The target is an SRPBCC domain-containing protein from an unclassified Mucilaginibacter, possibly a single domain of it: MKEQYSISINAPRKKVWETLWGETTYTQWTAPFCEGSKAVTDWQEGSKVLFTDREDRGMIAVIARCIPYEYMSFKMLGELVNGIEDFTSENARKIAGAFENYTLTPEGDKTLLVINLTGMNMDKGIMDYLAAAWPKALEALKLIAEE

The starting design is a minibinder of 73 residues: MSEYERLFSPEDLEEIRAAAEKVKKYGGPPNYLPAQYEYNKLKALLKKLAGSSTADEKIDKMAEYFLAKAVAE

A model of the two together, with the target as the first chain:
């Protein structure tokens, strides 16, 4: 499945990038998805990322590409359940090989952020639910980045 | 009241509501799979309560309805 979301943010790409991947600001803008969400990583291309909640559940990804201030690509690998990494279960395989890609393009003094999700094999009802959360998270990101 | 709600007793509807609320707890980037896991449990519950012969397509429509209803509440 393919999903795309976009938002125009009245801030330069550097500020938007720092808001997206900042330790405190990441948890703030992603709160509409999950209160207390974190990304545990060194933010380097090729490195593992653990996207976790407060209960050590979430997703395992690798940073497939990182072009500072322009592009961030996460390739999903598996599931984290109670701190245990799972790459082979039916649930893990629903997202294995999926991509979550962030593209920042300048629009004068503004930034166009485009997010592309590809390769997820989840039920339509869940995808519809998640699609409703994305606009809320992006509005939160916009507000934070514009301050 | 929807046609789906008329299929279930008040006790069953409360159980369905509780299952839908667990799905609602999750969303977005860090929790795609926990949400899918809880959604699978909601569908299994619906199949149990509606009868094992119920078509998968109808179970899917019911799950979509009850999750959307929980979100609106």
């Amino acid at each position: 499945m393919k999903e795309q979301y976009s938002i125009s943010i009245n801030a330069p790409r550097k500020k938007v990038w720092e808001t997206l991947w900042g330790e405190t600001t990441y948890t703030q803008w992603t709160a509409p998805f999950c209160e207390g969400s974190k990304a545990v990583t060194d933010w380097q291309e090729g490195s593992k990322v653990l996207f976790t909640d407060r209960e050590d559940r979430g997703m395992i990804a690798v940073i497939a590409r990182c072009i500072p201030y322009e592009y961030m690509s996460f390739k999903m690998l598996g599931e984290l359940v109670n701190g245990i990494e799972d790459f082979t279960s039916e649930n893990a395989r629903k997202i294995a090989g999926a991509f979550e890609n962030y593209t920042l393009t300048p629009e004068g003094d503004k930034t166009l952020l485009v997010i592309n999700l590809t390769g997820m094999n989840m039920d339509k009802g869940i995808m519809d639910y998640l699609a409703a959360a994305w606009p809320k998270a992006l509005e939160a990101l916009k507000l934070i980045a514009e301050e | 009241m929807s046609e789906y709600e008329r299929l279930f007793s008040p006790e069953d509807l409360e159980e369905i509501r509780a299952a839908a609320e667990k799905v609602k707890k999750y969303g977005g980037p860090p929790n795609y799979l926990p949400a899918q896991y809880e959604y699978n449990k909601l569908k299994a519950l619906l199949k149990k309560l509606a009868g094992s012969s119920t078509a998968d397509e109808k179970i899917d429509k019911m799950a979509e309805y009850f999750l959307a209803k929980a979100v609106a509440e």

The site combines hydrophobic target residues, including F33, F51, M59, M122 and W134, with charged ones such as E55, E79, E100 and D123. The binder meets it mainly through its second helix and the preceding loop. All structures and binding effects described here are computed estimates that await experimental confirmation. Each step alters the best design so far, called the template, and edits are carried forward only when they improve on it.

The first step, L33A, shortens a leucine in the binder's second helix that rests against target E79, N91 and I95. The edited binder is predicted to stick less well than the template. No reliable bound arrangement emerges, but alanine probably leaves empty the space that leucine fills.

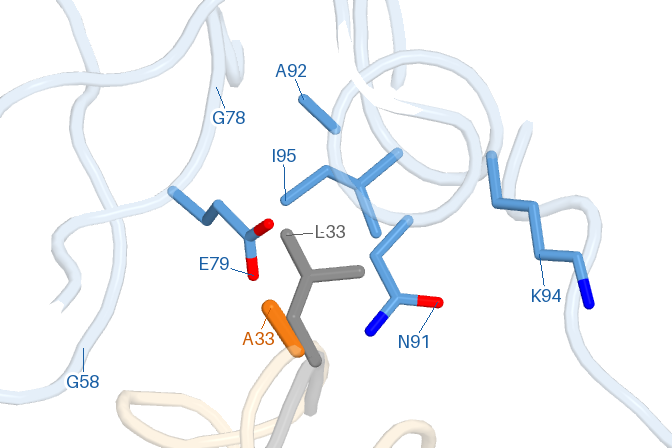
L33A is shown near target E79, N91 and I95, with the old side chain gray, the new one orange and target residues blue. Here and below, any dashes link polar atoms that lie close in one sampled model; the text follows the consensus of the predictions, so the two can differ.

N31Q lengthens a binder loop residue that touches target C34. When it is modeled, the complex is destabilized. The binder's placement is uncertain, so it is only an inference that the amide fits best on the shorter side chain.

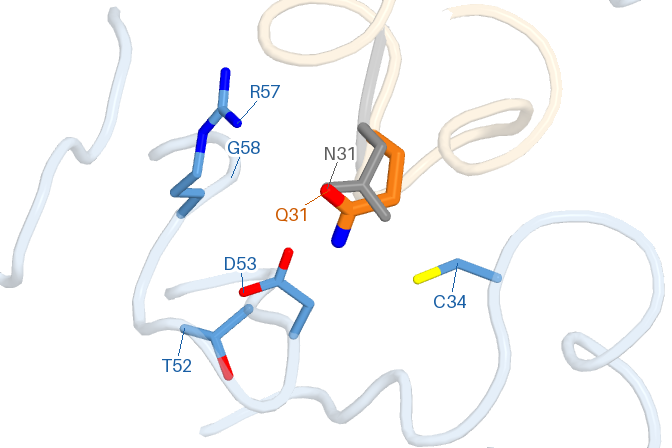
N31Q is shown with target C34, D53 and R57.

Y32H replaces a second-helix tyrosine that lies among target M59, M120, M122 and L130 and hydrogen bonds to target E100. The outcome is a large loss of predicted binding. The new contacts cannot be assigned, but histidine is probably too short and polar to fill this hydrophobic pocket and reach the glutamate.

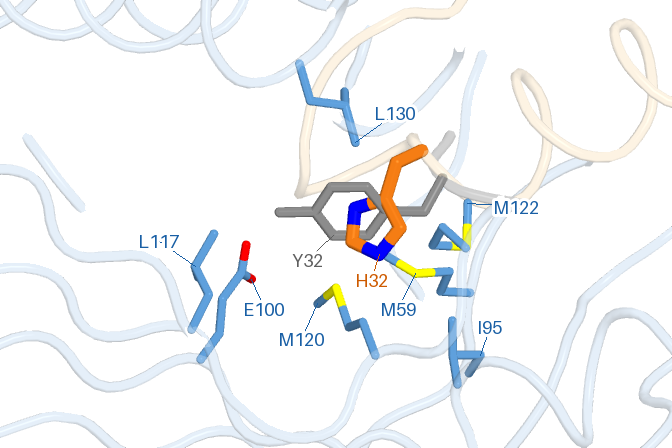
Y32H is shown with target M59, E100, M120 and M122.

L33K+E64K puts lysines in place of the leucine beside target E79, N91 and I95 and a third-helix glutamate that grazes target K124 and G125. The prediction is a large regression from the template, without a dependable bound structure. Burying charge at binder position 33 or repelling target K124 could each contribute.

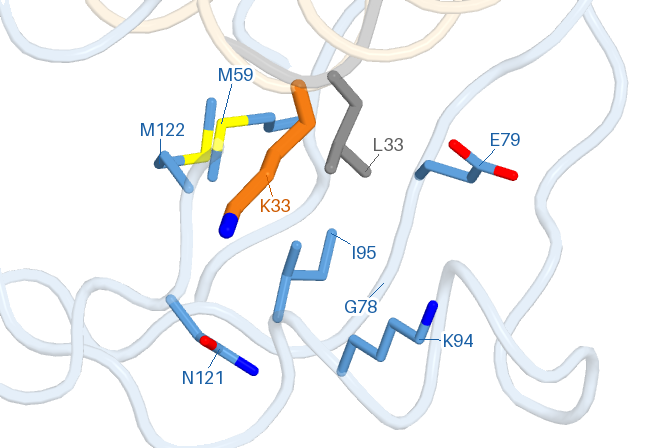
L33K is shown with target M59, E79, K94 and I95.

G27M adds a side chain to a loop glycine whose backbone hydrogen bonds to that of target F33. This binder is expected to hold the target less well than the template does. Its position is unresolved, though the loop may need glycine's small size or backbone freedom here.

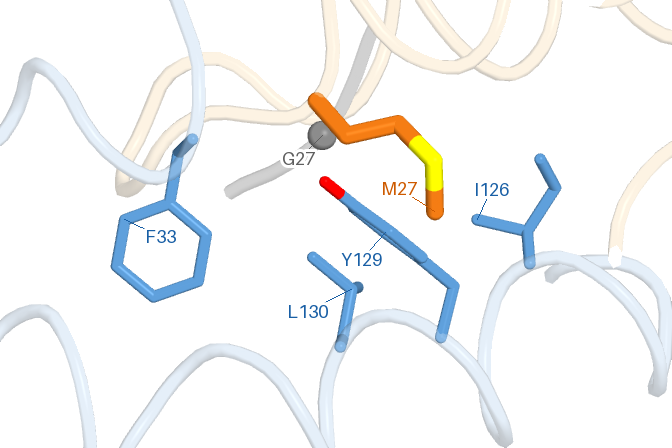
G27M is shown with target F33, Y129 and L130.

G28N alters the next loop glycine, which only brushes target F33 and L130. The modeled complex is about as stable as before, and the edit is not kept. The asparagine meets target T30 and C34 and hydrogen bonds to target S37, while binder G27 loses its backbone bond. These changes may cancel out.

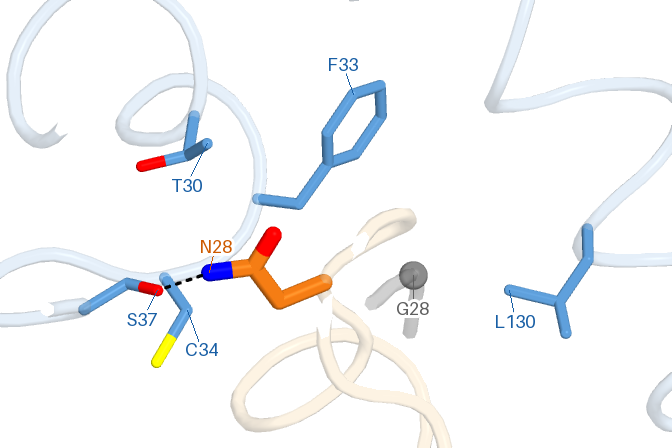
G28N is shown with target T30, C34 and S37.

P30H replaces a loop proline that sits against target F51. The result is a gain in predicted binding, and this design becomes the template. Histidine retains that contact and hydrogen bonds to target Y26, E100 and Y102. Its ring seems to suit a position that offers both aromatic packing and polar partners, outweighing the loss of binder G27's backbone bond.

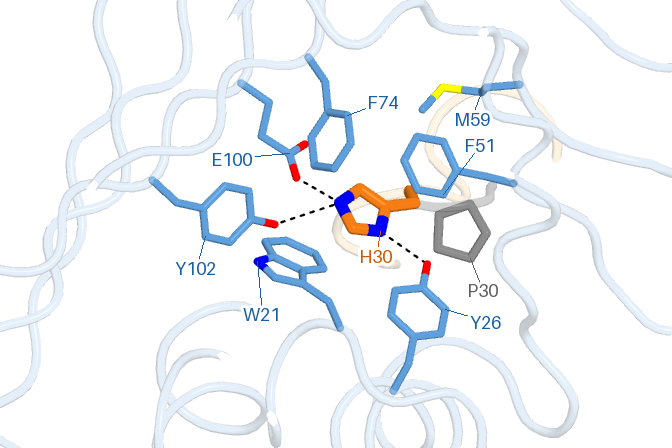
P30H is shown with target Y26, F51, E100 and Y102.

G28F places an aromatic ring on the loop glycine lying lightly against target F33 and L130. The binder is predicted to stick far worse than the template. Phenylalanine reaches target W29, T30, F33 and A137, but binder P29 loses target W29 and binder Y26 loses target C34. The bulky ring probably gains its contacts by displacing its neighbors.

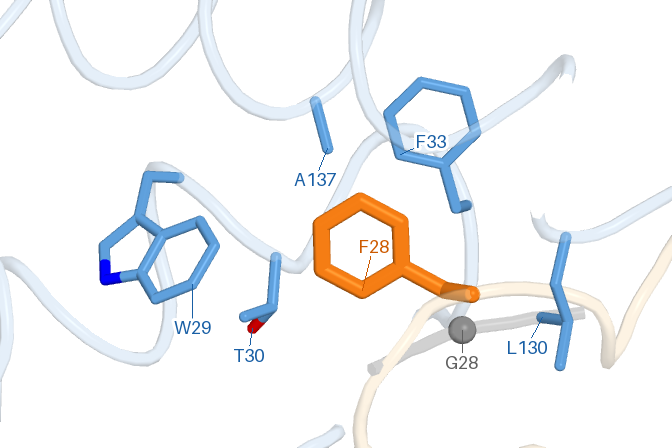
G28F is shown with target W29, T30, F33 and A137.

P29K exchanges the loop proline that contacts target W29 and W134 for lysine. In the model, the complex is strongly destabilized. Lysine keeps both tryptophan contacts and adds a salt bridge to target E100 and a hydrogen bond to target Y102, which binder H30 no longer bonds. Burying a charge and competing with the histidine may cost more than the bridge returns.

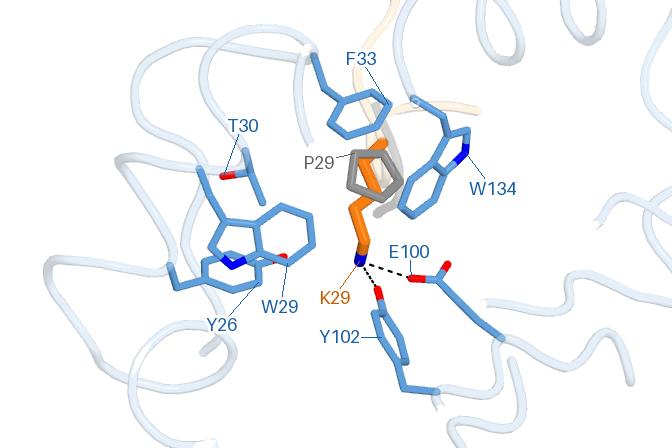
P29K is shown with target W29, E100, Y102 and W134.

G27D+G28D replaces both loop glycines, which between them skim target F33, Y129 and L130. The outcome is a large loss of computed binding. Binder D27 touches target F33 and binder D28 hydrogen bonds to target S37, while binder Y26 loses target C34 and R57. Adjacent negative charges or reduced flexibility may distort the loop, although neither edit is isolated.

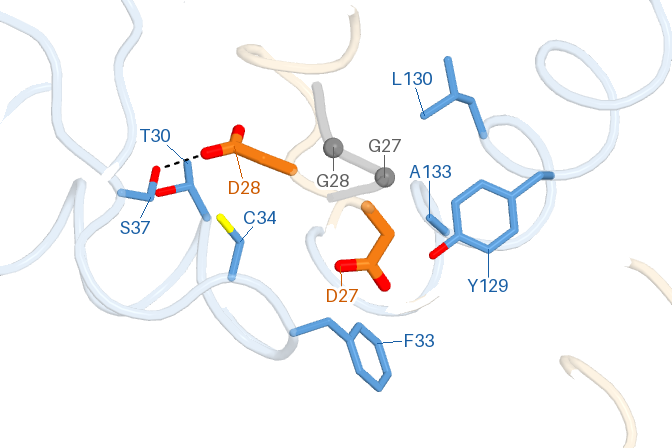
G27D+G28D is shown with target F33, S37 and Y129.

Q36Y changes a second-helix glutamine that touches target K94 and hydrogen bonds to both the backbone and side chain of target D123. Predicted binding falls below that of the template. Tyrosine lies against target K94, M122, D123 and I126 but makes neither bond, suggesting that extra packing cannot replace a well-placed amide here.

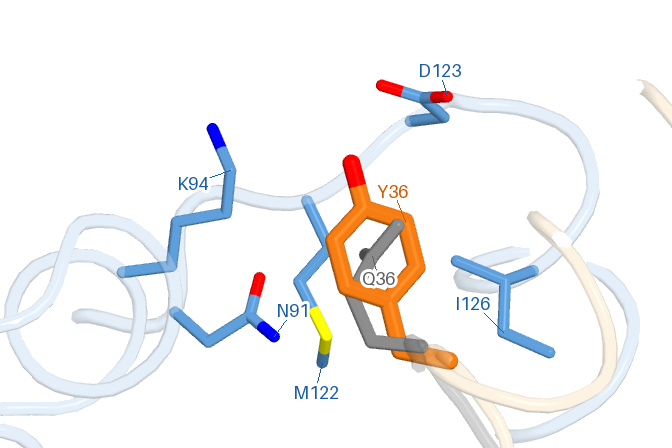
Q36Y is shown with target K94, M122, D123 and I126.

P34N+N40K alters two second-helix residues, a proline against target R57 and G58 and an asparagine hydrogen bonded to target N91. The binder bearing both is expected to attach far more weakly. Binder N34 hydrogen bonds to target D53 and R57, whereas binder K40 scarcely reaches target N91. Losing proline's rigidity, the original hydrogen bond or both could be responsible.

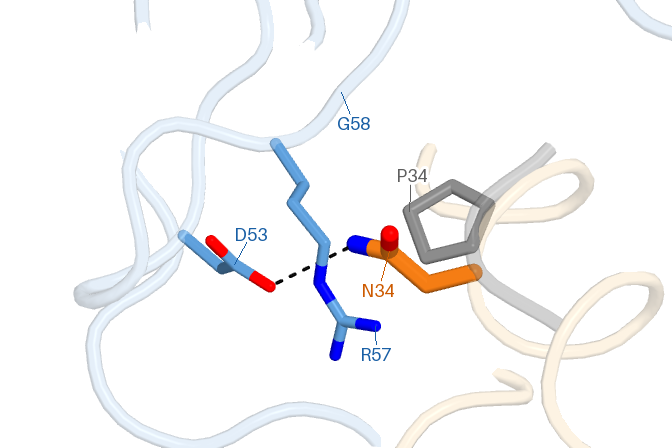
P34N is shown with target D53, R57 and G58.

P29I+Y37R replaces the loop proline against target W29 and W134 and a second-helix tyrosine in marginal contact with target R57 and N91. The modeled complex is stabilized, and both edits join P30H in the template. Isoleucine keeps the tryptophan contacts and adds target T30 and A137, while arginine forms a salt bridge with target E79. Binder N31 also gains a hydrogen bond to target D53. Fuller nonpolar packing and charge pairing are both plausible causes, and their shares cannot be separated.

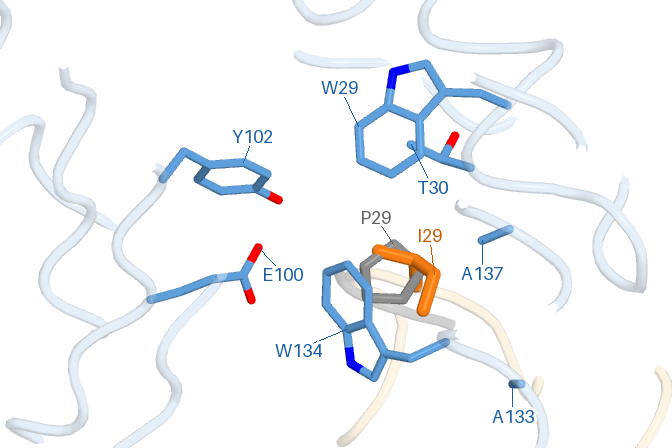
P29I is shown with target W29, T30, W134 and A137.

Y39D+L67M changes a second-helix tyrosine covering target D123, G125 and I126 and a third-helix leucine that grazes target G125, I126 and Y129. The result is a large loss of predicted binding. Methionine settles against target G125 and I126, and aspartate keeps target I126 but sits near the negative charge of target D123. Repulsion and loss of the ring are likely causes, though methionine may contribute.

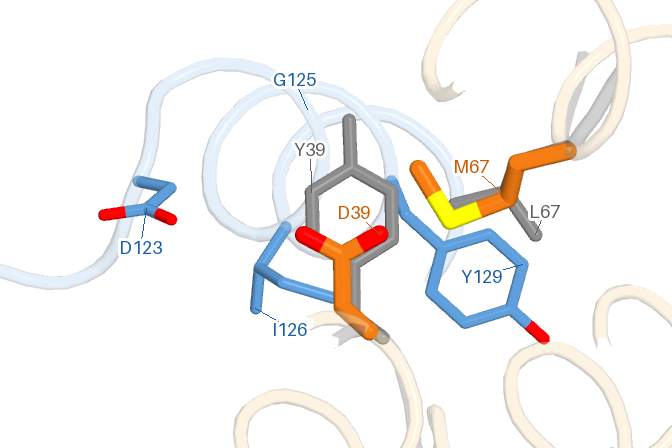
Y39D+L67M is shown with target D123, G125, I126 and Y129.

R37N removes the second-helix arginine paired with target E79. The prediction is a regression from the template. Asparagine hydrogen bonds to target E79 and N91, but the salt bridge disappears, as does the bond from binder Y32 to target E100. This single edit suggests that arginine's charge and reach matter.

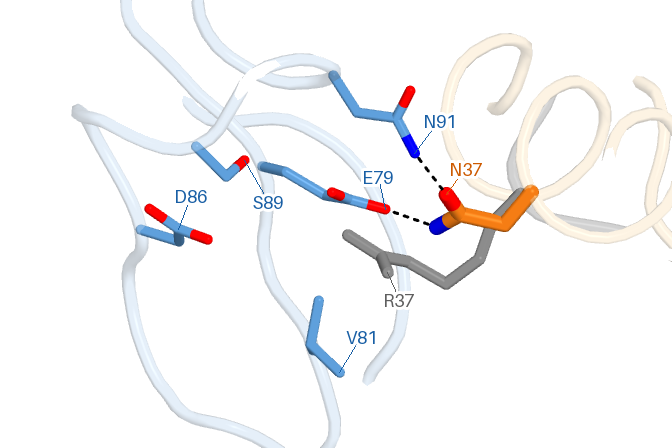
R37N is shown with target E79, D86 and N91.

L33I+A35L alters two second-helix residues, the leucine now surrounded by target M59, E79, N91, A92, I95 and M122 and an alanine just touching target I126. This binder is predicted to stick less well than the template. Binder L35 reaches target I126, Y129 and L130, but binder I33 loses target A92 and M122 and a backbone hydrogen bond to target N91. Isoleucine's branching may fit poorly, or the added leucine may shift the helix.

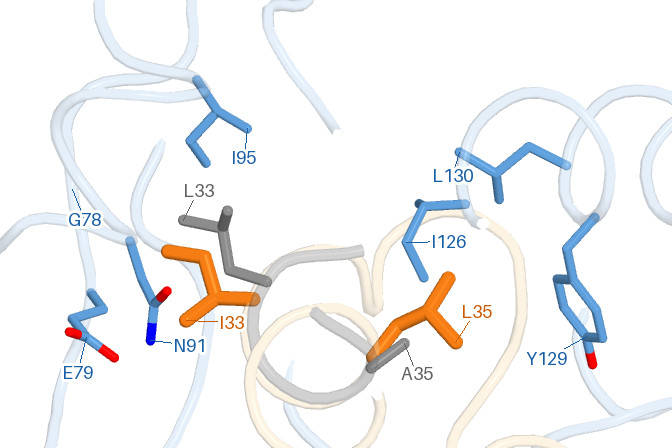
L33I+A35L is shown with target E79, N91, I95, I126 and Y129.

R37Q+Y39A replaces the arginine bridging to target E79 and the tyrosine over target D123, G125 and I126. When the pair is modeled, the complex is greatly destabilized. Glutamine hydrogen bonds to target R57 and E79, and alanine retains only target I126. The second helix probably suffers from giving up a charge pair and a broad packing surface together.

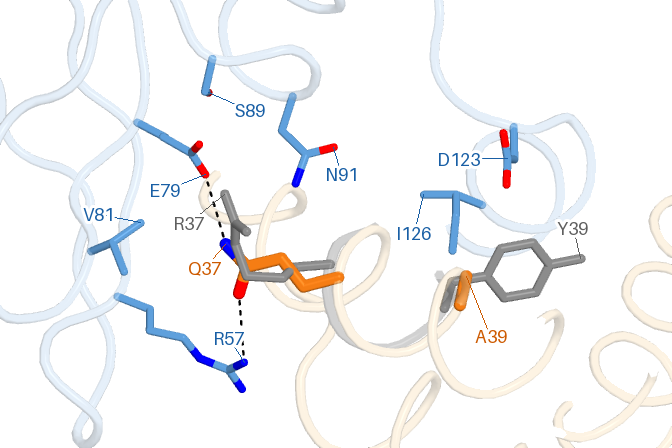
R37Q+Y39A is shown with target R57, E79, D123 and I126.

L33R puts arginine in place of the leucine enclosed by target M59, E79, N91, A92, I95 and M122. The outcome is a loss of computed binding. Arginine adds hydrogen bonds to target N91 and N121 but loses target A92 and M122, and binder Y32 no longer bonds to target E100. As with the other replacements here, leucine's shape and nonpolar character appear to fit better.

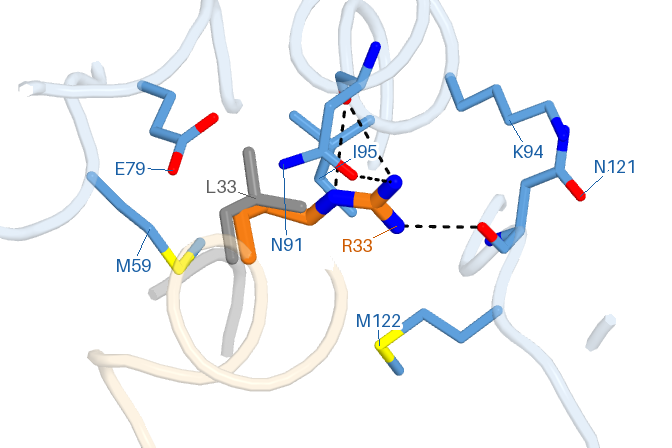
L33R is shown with target E79, N91, I95 and N121.

The best design overall carries P29I+P30H+Y37R and is predicted to bind far better than the start, with a confidently modeled interface: MSEYERLFSPEDLEEIRAAAEKVKKYGGIHNYLPAQREYNKLKALLKKLAGSSTADEKIDKMAEYFLAKAVAE

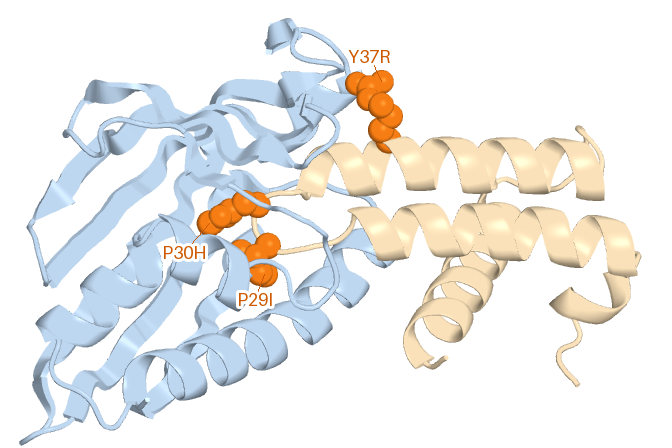
The whole final complex is shown with the target pale blue, the binder pale orange and the side chains of P29I+P30H+Y37R as orange spheres.

The predictions favor a binder whose loop matches the mixed aromatic and polar character of this site. Binder position 29 suits a nonpolar residue such as isoleucine against target W29 and W134, position 30 a histidine bonding to target Y26, E100 and Y102, and position 31 a short amide near target D53. Glycine serves well at binder positions 27 and 28, although asparagine is tolerated at 28 in the starting design.

Along the binder's second helix, the predictions favor tyrosine at 32 among the target's methionines, leucine at 33, glutamine at 36 bonding to target D123, and arginine at 37 opposite target E79. Paired edits also support, less directly, keeping binder P34, Y39 and N40. They disfavor bulk at the loop glycines, positive charge at binder positions 29 and 33, and probably negative charge beside target D123. Added contacts tend not to improve predicted binding when they displace those that neighboring residues already make.